Designing a minibinder for an HTH HARE-type domain

The target, from a Chloroflexota HTH HARE-type domain-containing protein: MAKGYKGQSCAEAIRECFHHCEQPLAYSEIMTKVKKEGSWKEITIWRHLMSTVVNLIPARYEWKTAKPFLFLRPDGQYELFNKSTHPKPVE

The starting binder, 94 residues long: SKEIKKELKELLKLAKKLKKELKKKIKKGDIKGAKKLVKKLKKAIKKFLKKHKGFKGFDFVFSLSDEDIDEMTDSDMLAYLSIAVFNISMAYNQ

Backbone model:
Amino acid sequence: MAKGYKGQSCAEAIRECFHHCEQPLAYSEIMTKVKKEGSWKEITIWRHLMSTVVNLIPARYEWKTAKPFLFLRPDGQYELFNKSTHPKPVE
Amino acid sequence: SKEIKKELKELLKLAKKLKKELKKKIKKGDIKGAKKLVKKLKKAIKKFLKKHKGFKGFDFVFSLSDEDIDEMTDSDMLAYLSIAVFNISMAYNQ
């Protein structure tokens, strides 16, 4: 698997988008930020991003994935999953 | 609004229909036909978003070009359609 410019995985680059960020991010904002961190093709980033979303159940059935850590909000934006404040995903 | 909800219902029906057709195309090995179904759904969602410019929730569709769709595996295509059905259903039930 290709690494980012700092040696990180694609999933790590996605997580890094949310390090000092207190706001949800749109898909396009995450994609833009991740493209700055490595030479991954857009479809590769899409696969990783969709598969890291806790409450996006269909992605788990279609791909093997790392442990998910994002939550898809009803307004279509993404944020870090928080067990204390987010509902548990229903399968 | 009532208009958006009605259009989301129709978009959801289309997405579900295209997902059933996609599974059949993949089973038959008709990969070109399968990719056309993915592109058809992308087009329908894009048309909906152009008509309702304040609406969010489907912007992952705009980031994948037709060339990206041509690179999709069977799993990618099934995921795309399943994710679309999931997201449209979520929006319709809000």
């Amino acid at each position: 698997m290709a690494k980012g410019y700092k040696g990180q995985s694609c999933a790590e680059a996605i997580r890094e988008c949310f390090h000092h960020c207190e706001q949800p991010l749109a898909y396009s904002e995450i994609m833009t930020k991740v493209k700055k961190e490595g030479s991954w093709k857009e479809i590769t980033i899409w696969r990783h991003l969709m598969s890291t979303v806790v409450n996006l159940i269909p992605a788990r059935y279609e791909w093997k994935t790392a442990k998910p850590f994002l939550f898809l909000r009803p307004d279509g934006q993404y944020e870090l999953f928080n067990k204390s404040t987010h509902p548990k995903p229903v399968e | 609004s009532k208009e958006i909800k009605k259009e989301l219902k129709e978009l959801l029906k289309l997405a579900k229909k295209l997902k059933k057709e996609l599974k059949k195309k993949i089973k038959k090995g008709d990969i070109k036909g399968a990719k056309k179904l993915v592109k058809k759904l992308k087009k329908a969602i894009k048309k909906f978003l152009k008509k309702h410019k304040g609406f969010k929730g489907f912007d992952f569709v705009f980031s994948l070009s037709d060339e990206d769709i041509d690179e999709m595996t069977d799993s990618d295509m099934l995921a795309y359609l399943s994710i679309a059905v999931f997201n449209i259903s979520m929006a319709y039930n809000q």

The site on the target combines aromatic and nonpolar residues (Y27, W46, M50, L56, W63, L72) with charged ones (K41, E42, R47, E62). The binder meets it with helix 3, helix 4 and nearby loops. Each step mutates the binder that is the running best and is compared with it. All structures and binding effects here are computed, and only experiments could confirm them.

Step 1 is L78A/A79E, in helix 4, where L78 grazes target E62 and A79 rests against target E62 and W63. Is predicted binding gained or reduced?

Prediction: Reduced, so the starting design stays. A78 makes no lasting contact, E79 shifts to target W46 and A59, and binder I83 loses target W63. A carboxylate may suit these nonpolar neighbors poorly.

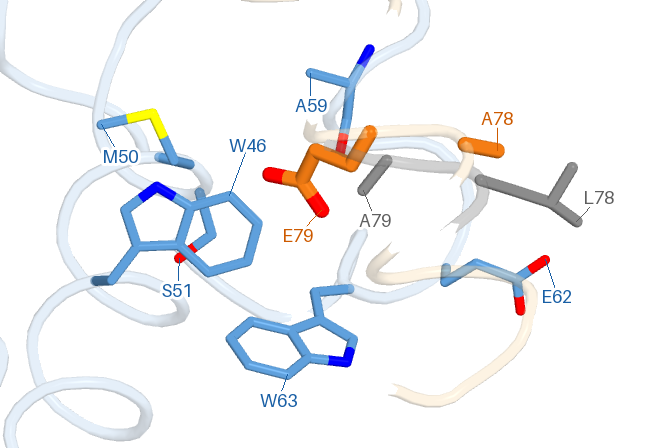
A79E and L78A near target W46, A59, E62 and W63, with old side chains gray, new ones orange and target residues blue. Each close-up shows one of several predicted models, with close polar atoms joined by dashes; the text follows the consensus of the predictions, so the two can differ.

Step 2 is F60N/S82A. Loop residue F60 leans on target Y27, and S82 in helix 4 on target P58. Is this variant predicted to strengthen or weaken binding?

Prediction: Strengthen it, making this the running best. N60 keeps target Y27, reaches M50, and hydrogen-bonds to target Y78 and the W46 backbone. A82 still meets P58. The new bonds may help, as may alanine's preference for helices.

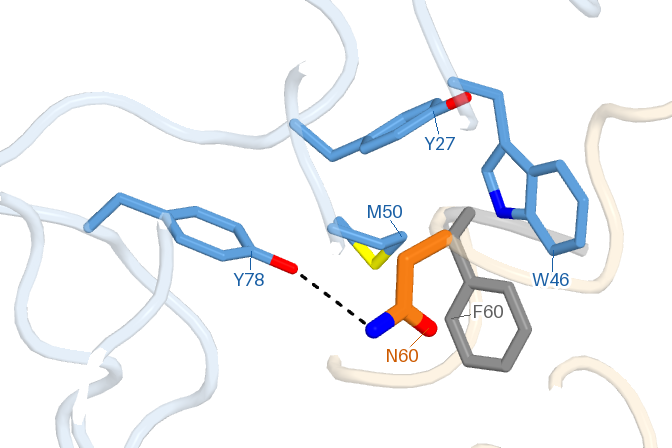
F60N with target Y27, W46, M50 and Y78.

Step 3 is S75N/Y80V, in helix 4. S75 brushes target E62, and Y80 lies against target W46. Could this tighten the modelled hold?

Prediction: No, it loosens. Both positions keep their partners, but binder D68 loses target I43 and binder M90 loses target P74. Valine may cover the tryptophan less well than an aromatic ring does.

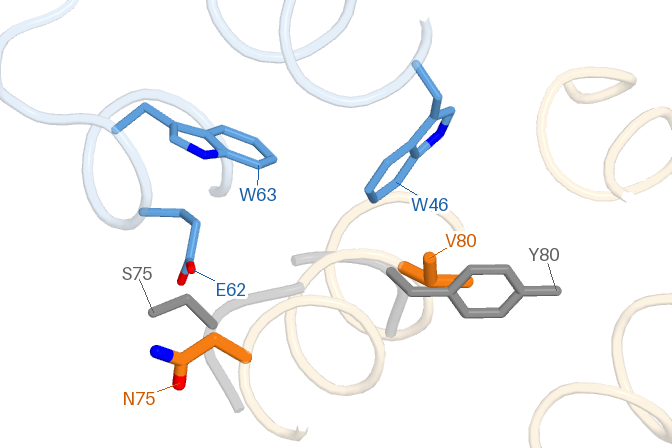
Y80V and S75N with target W46, E62 and W63.

Step 4 is M72I/A79Q. Loop residue M72 only skims target I43 in the running best, while A79 sits against target E62 and W63. Is computed binding gained or reduced?

Prediction: Greatly reduced. I72 settles against I43, but Q79 trades both partners for target W46. Glutamine may be too long for alanine's spot.

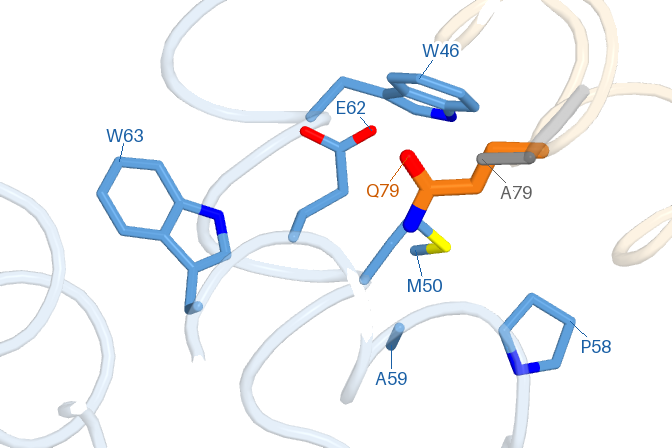
A79Q with target W46, E62 and W63.

Step 5 is A79D/M90H, in helix 4. A79 contacts target E62 and W63, and M90 contacts target L72 and P74. Is binding expected to strengthen or weaken?

Prediction: Weaken sharply. D79 forms a salt bridge with target R60 but leaves its old partners, and H90 keeps only P74. Binder A82 and F86 also lose contacts, suggesting that the helix sits less well.

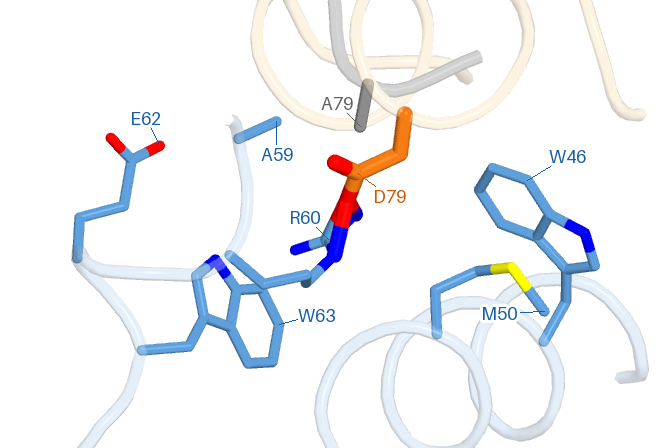
A79D with target R60, E62 and W63.

Step 6 is G57L/L78K. Loop residue G57 hardly reaches target G76, and L78 has no consistent partner. Could the predicted hold tighten?

Prediction: Yes, and this becomes the running best. L57 lies against target L72 and G76, and K78 against target E62, although binder M90 loses L72. Leucine plausibly covers a nonpolar patch, while lysine puts positive charge beside an acid. Either could drive the gain.

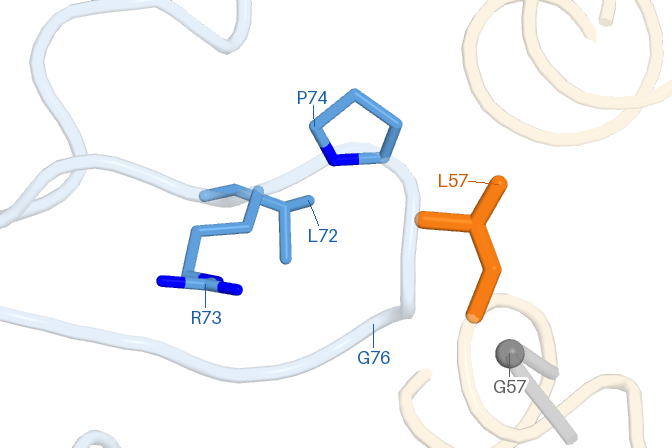
G57L with target L72, P74 and G76.

Step 7 is M72F/A79W. M72 now rests on target W46, and A79 on target E62 and W63. Is modelled binding gained or reduced?

Prediction: Greatly reduced. Yet F72 touches target I43 and W46, and W79 spreads over target W46, R47, M50, A59 and W63, hydrogen-bonding to the P58 backbone. These contacts do not explain the loss, though crowding is possible.

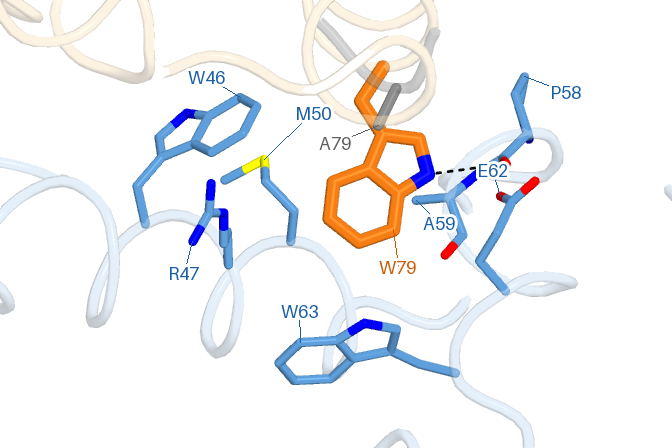
A79W with target W46, R47, M50, P58 and W63.

Step 8 is S75I/A79I. S75 now hydrogen-bonds to the backbone of target E62, and A79 adjoins target E62 and W63. Is the pair predicted to strengthen or weaken binding?

Prediction: Weaken it. I79 keeps alanine's partners, while I75, lacking a hydroxyl, loses the bond and only grazes E62. That loss or the added bulk at 79 could be responsible.

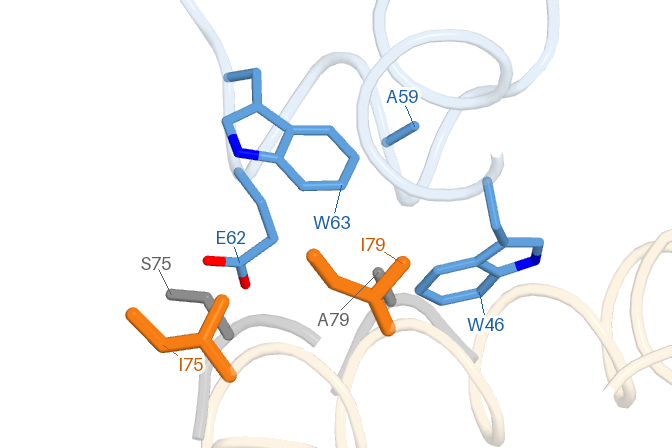
A79I and S75I with target E62 and W63.

Step 9 is L64R/K78F. Loop residue L64 touches target W46, and K78 touches target E62. Could these mutations give a tighter computed hold?

Prediction: No, a looser one. R64 keeps W46, adding a salt bridge to target E42 and a hydrogen bond to target Y27, and F78 stays on E62. However, binder L57 loses target L72, and binder N60 loses target W46 and M50. Rearranging the loop or removing lysine's charge may outweigh the new bonds.

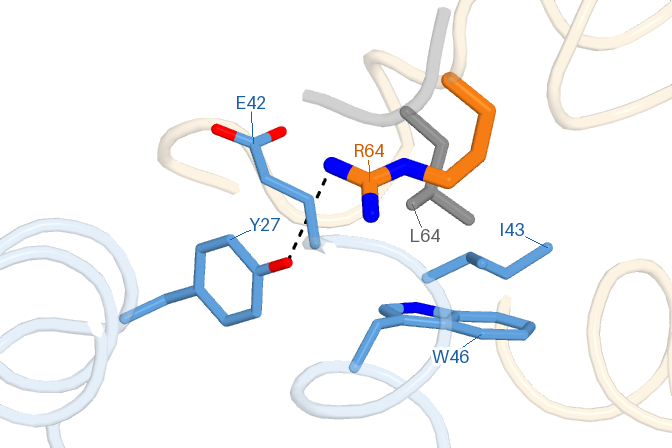
L64R with target Y27, E42 and W46.

Step 10 is K19I/I83Y. K19 in helix 1 skims target P58, while I83 in helix 4 nestles among target W46, M50, L56 and A59. Is predicted binding gained or reduced?

Prediction: Greatly reduced. I19 has no stable contact. Y83 reaches target L72 and hydrogen-bonds to target Y78, but leaves W46 and A59, and binder N60 loses its bond to W46. Tyrosine probably fits this nonpolar hollow poorly.

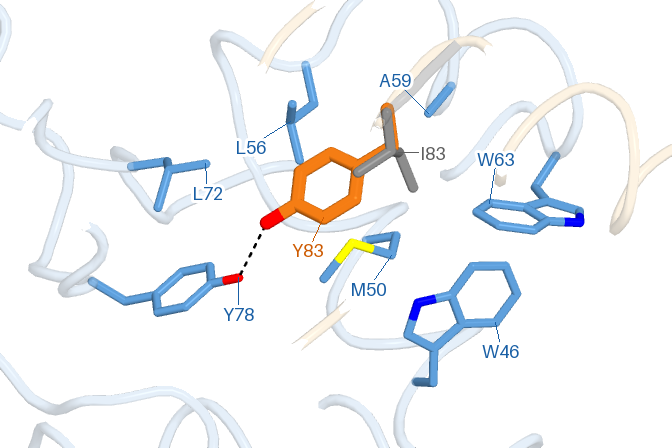
I83Y with target W46, M50, L56, L72 and Y78.

Step 11 is L57G/N60Y. L57 covers target L72 and G76, and N60 engages target Y27, W46, M50 and Y78. Is binding expected to strengthen or weaken?

Prediction: Weaken. G57 merely brushes target D75 and G76, and Y60 retains only Y27. The lost leucine packing, the lost hydrogen bonds or both may matter.

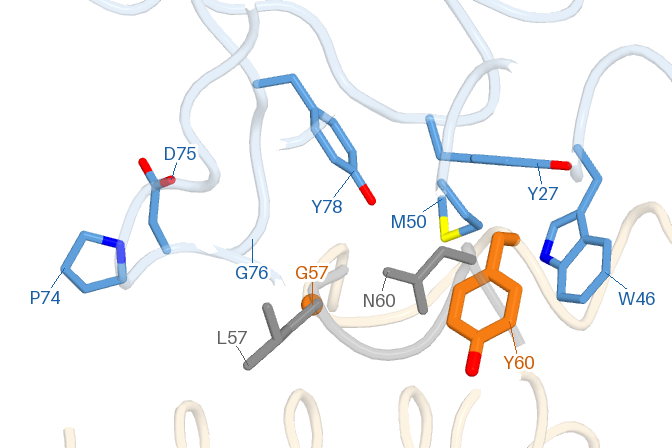
N60Y and L57G with target Y27, D75, G76 and Y78.

Step 12 is L57Y/I83V. L57 meets target L72 and G76, and I83 meets target W46, M50, L56 and A59. Could the modelled hold tighten?

Prediction: No, it loosens. Y57 moves to target P74 and D75, hydrogen-bonding to the P74 backbone, and the shorter V83 keeps only M50 and L56. Both positions give up nonpolar contacts, a likely cost.

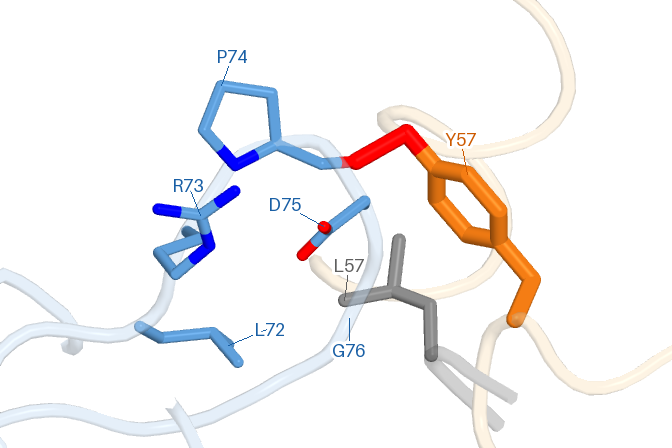
L57Y with target L72, P74, D75 and G76.

Step 13 is E71A/N87G. E71 in helix 3 forms a salt bridge with target K41, and N87 in helix 4 grazes target L72. Is computed binding gained or reduced?

Prediction: Neither; it is about the same, and the running best stays. A71 skims target I43, and G87 has no regular partner. The bridge may be dispensable, or offset by new hydrogen bonds from binder S63 to target Y27 and E42.

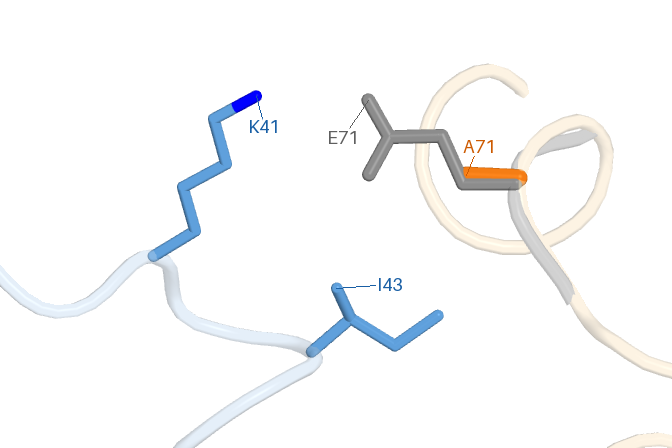
E71A with target K41 and I43.

Step 14 is M72T/Y80N, replacing two residues that lie against target W46. Is this variant predicted to strengthen or weaken binding?

Prediction: Weaken it. T72 moves to target I43, while N80 still touches W46. Small polar side chains probably shield the broad indole ring less well.

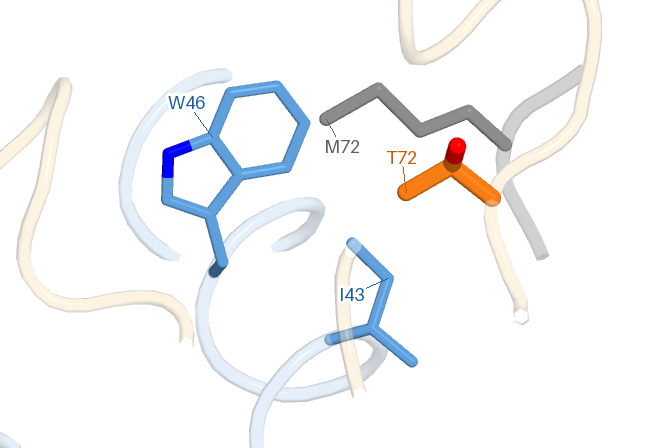
M72T with target I43 and W46.

Step 15 is L57G/N60H. L57 rests on target L72 and G76, and N60 links to target Y27, W46, M50 and Y78. Could this tighten the predicted hold?

Prediction: No, it loosens. G57 makes no lasting contact, and H60 keeps only Y27. The parallel with step 11 points toward the missing leucine, without isolating it.

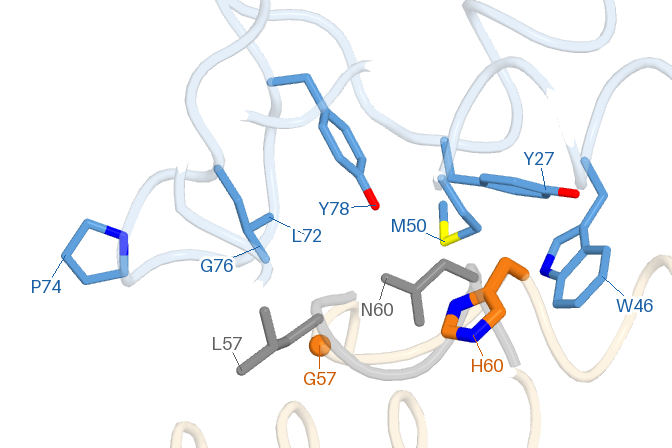
N60H and L57G with target Y27, L72, G76 and Y78.

Step 16 is N60F/A82S, restoring two starting residues. N60 touches target Y27 and M50 and bonds to W46 and Y78, while A82 now meets target A59. Is modelled binding gained or reduced?

Prediction: Neither; it stays similar, and the running best is kept. F60 retains Y27 and M50 without the hydrogen bonds, and S82 meets target P58. Those bonds seem inessential here, perhaps because new contacts compensate, such as binder K56 with target G76.

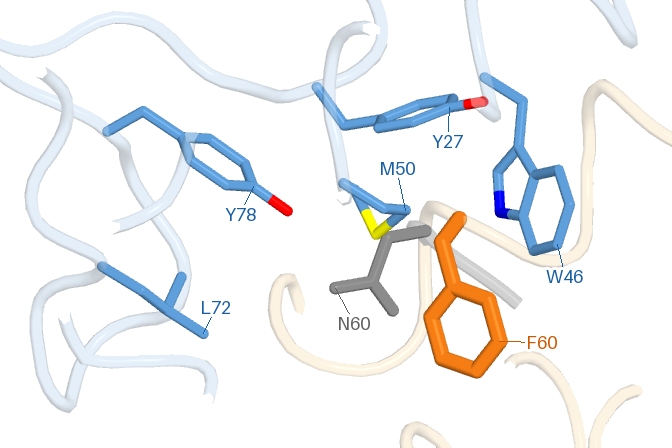
N60F with target Y27, W46, M50 and Y78.

The overall best carries G57L/F60N/L78K/S82A. It is predicted to bind far better than the start, with a confidently modelled interface.

Its sequence: SKEIKKELKELLKLAKKLKKELKKKIKKGDIKGAKKLVKKLKKAIKKFLKKHKGFKLFDNVFSLSDEDIDEMTDSDMKAYLAIAVFNISMAYNQ

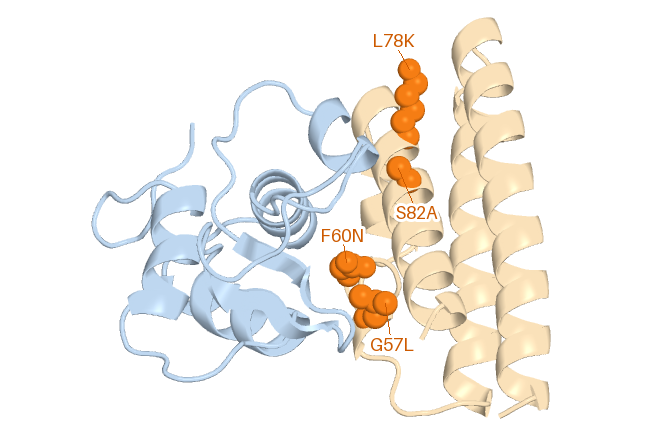
The final complex, with the target pale blue, the binder pale orange and side chains that differ from the start as orange spheres.

What does this target want from a binder? Mutations come in pairs here, so individual roles are inferred. The predictions favor a nonpolar center, with binder I83 among target W46, M50, L56 and A59, and sizable side chains (binder L64, M72 and Y80) around W46. Beside it, binder D76 pairs with target R47, while binder S75 and K78 offer target E62 a hydroxyl and a positive charge. In the binder's loop, they favor leucine at 57 against target L72, and accept asparagine or phenylalanine at 60.

They also favor keeping binder A79 small, since every variant with a larger residue there fares worse, even one with added contacts. Other choices to avoid are glycine or tyrosine at 57, tyrosine or valine at 83, and small polar residues at 72 and 80. A new salt bridge or hydrogen bond is no assurance of better predicted binding when existing packing is lost.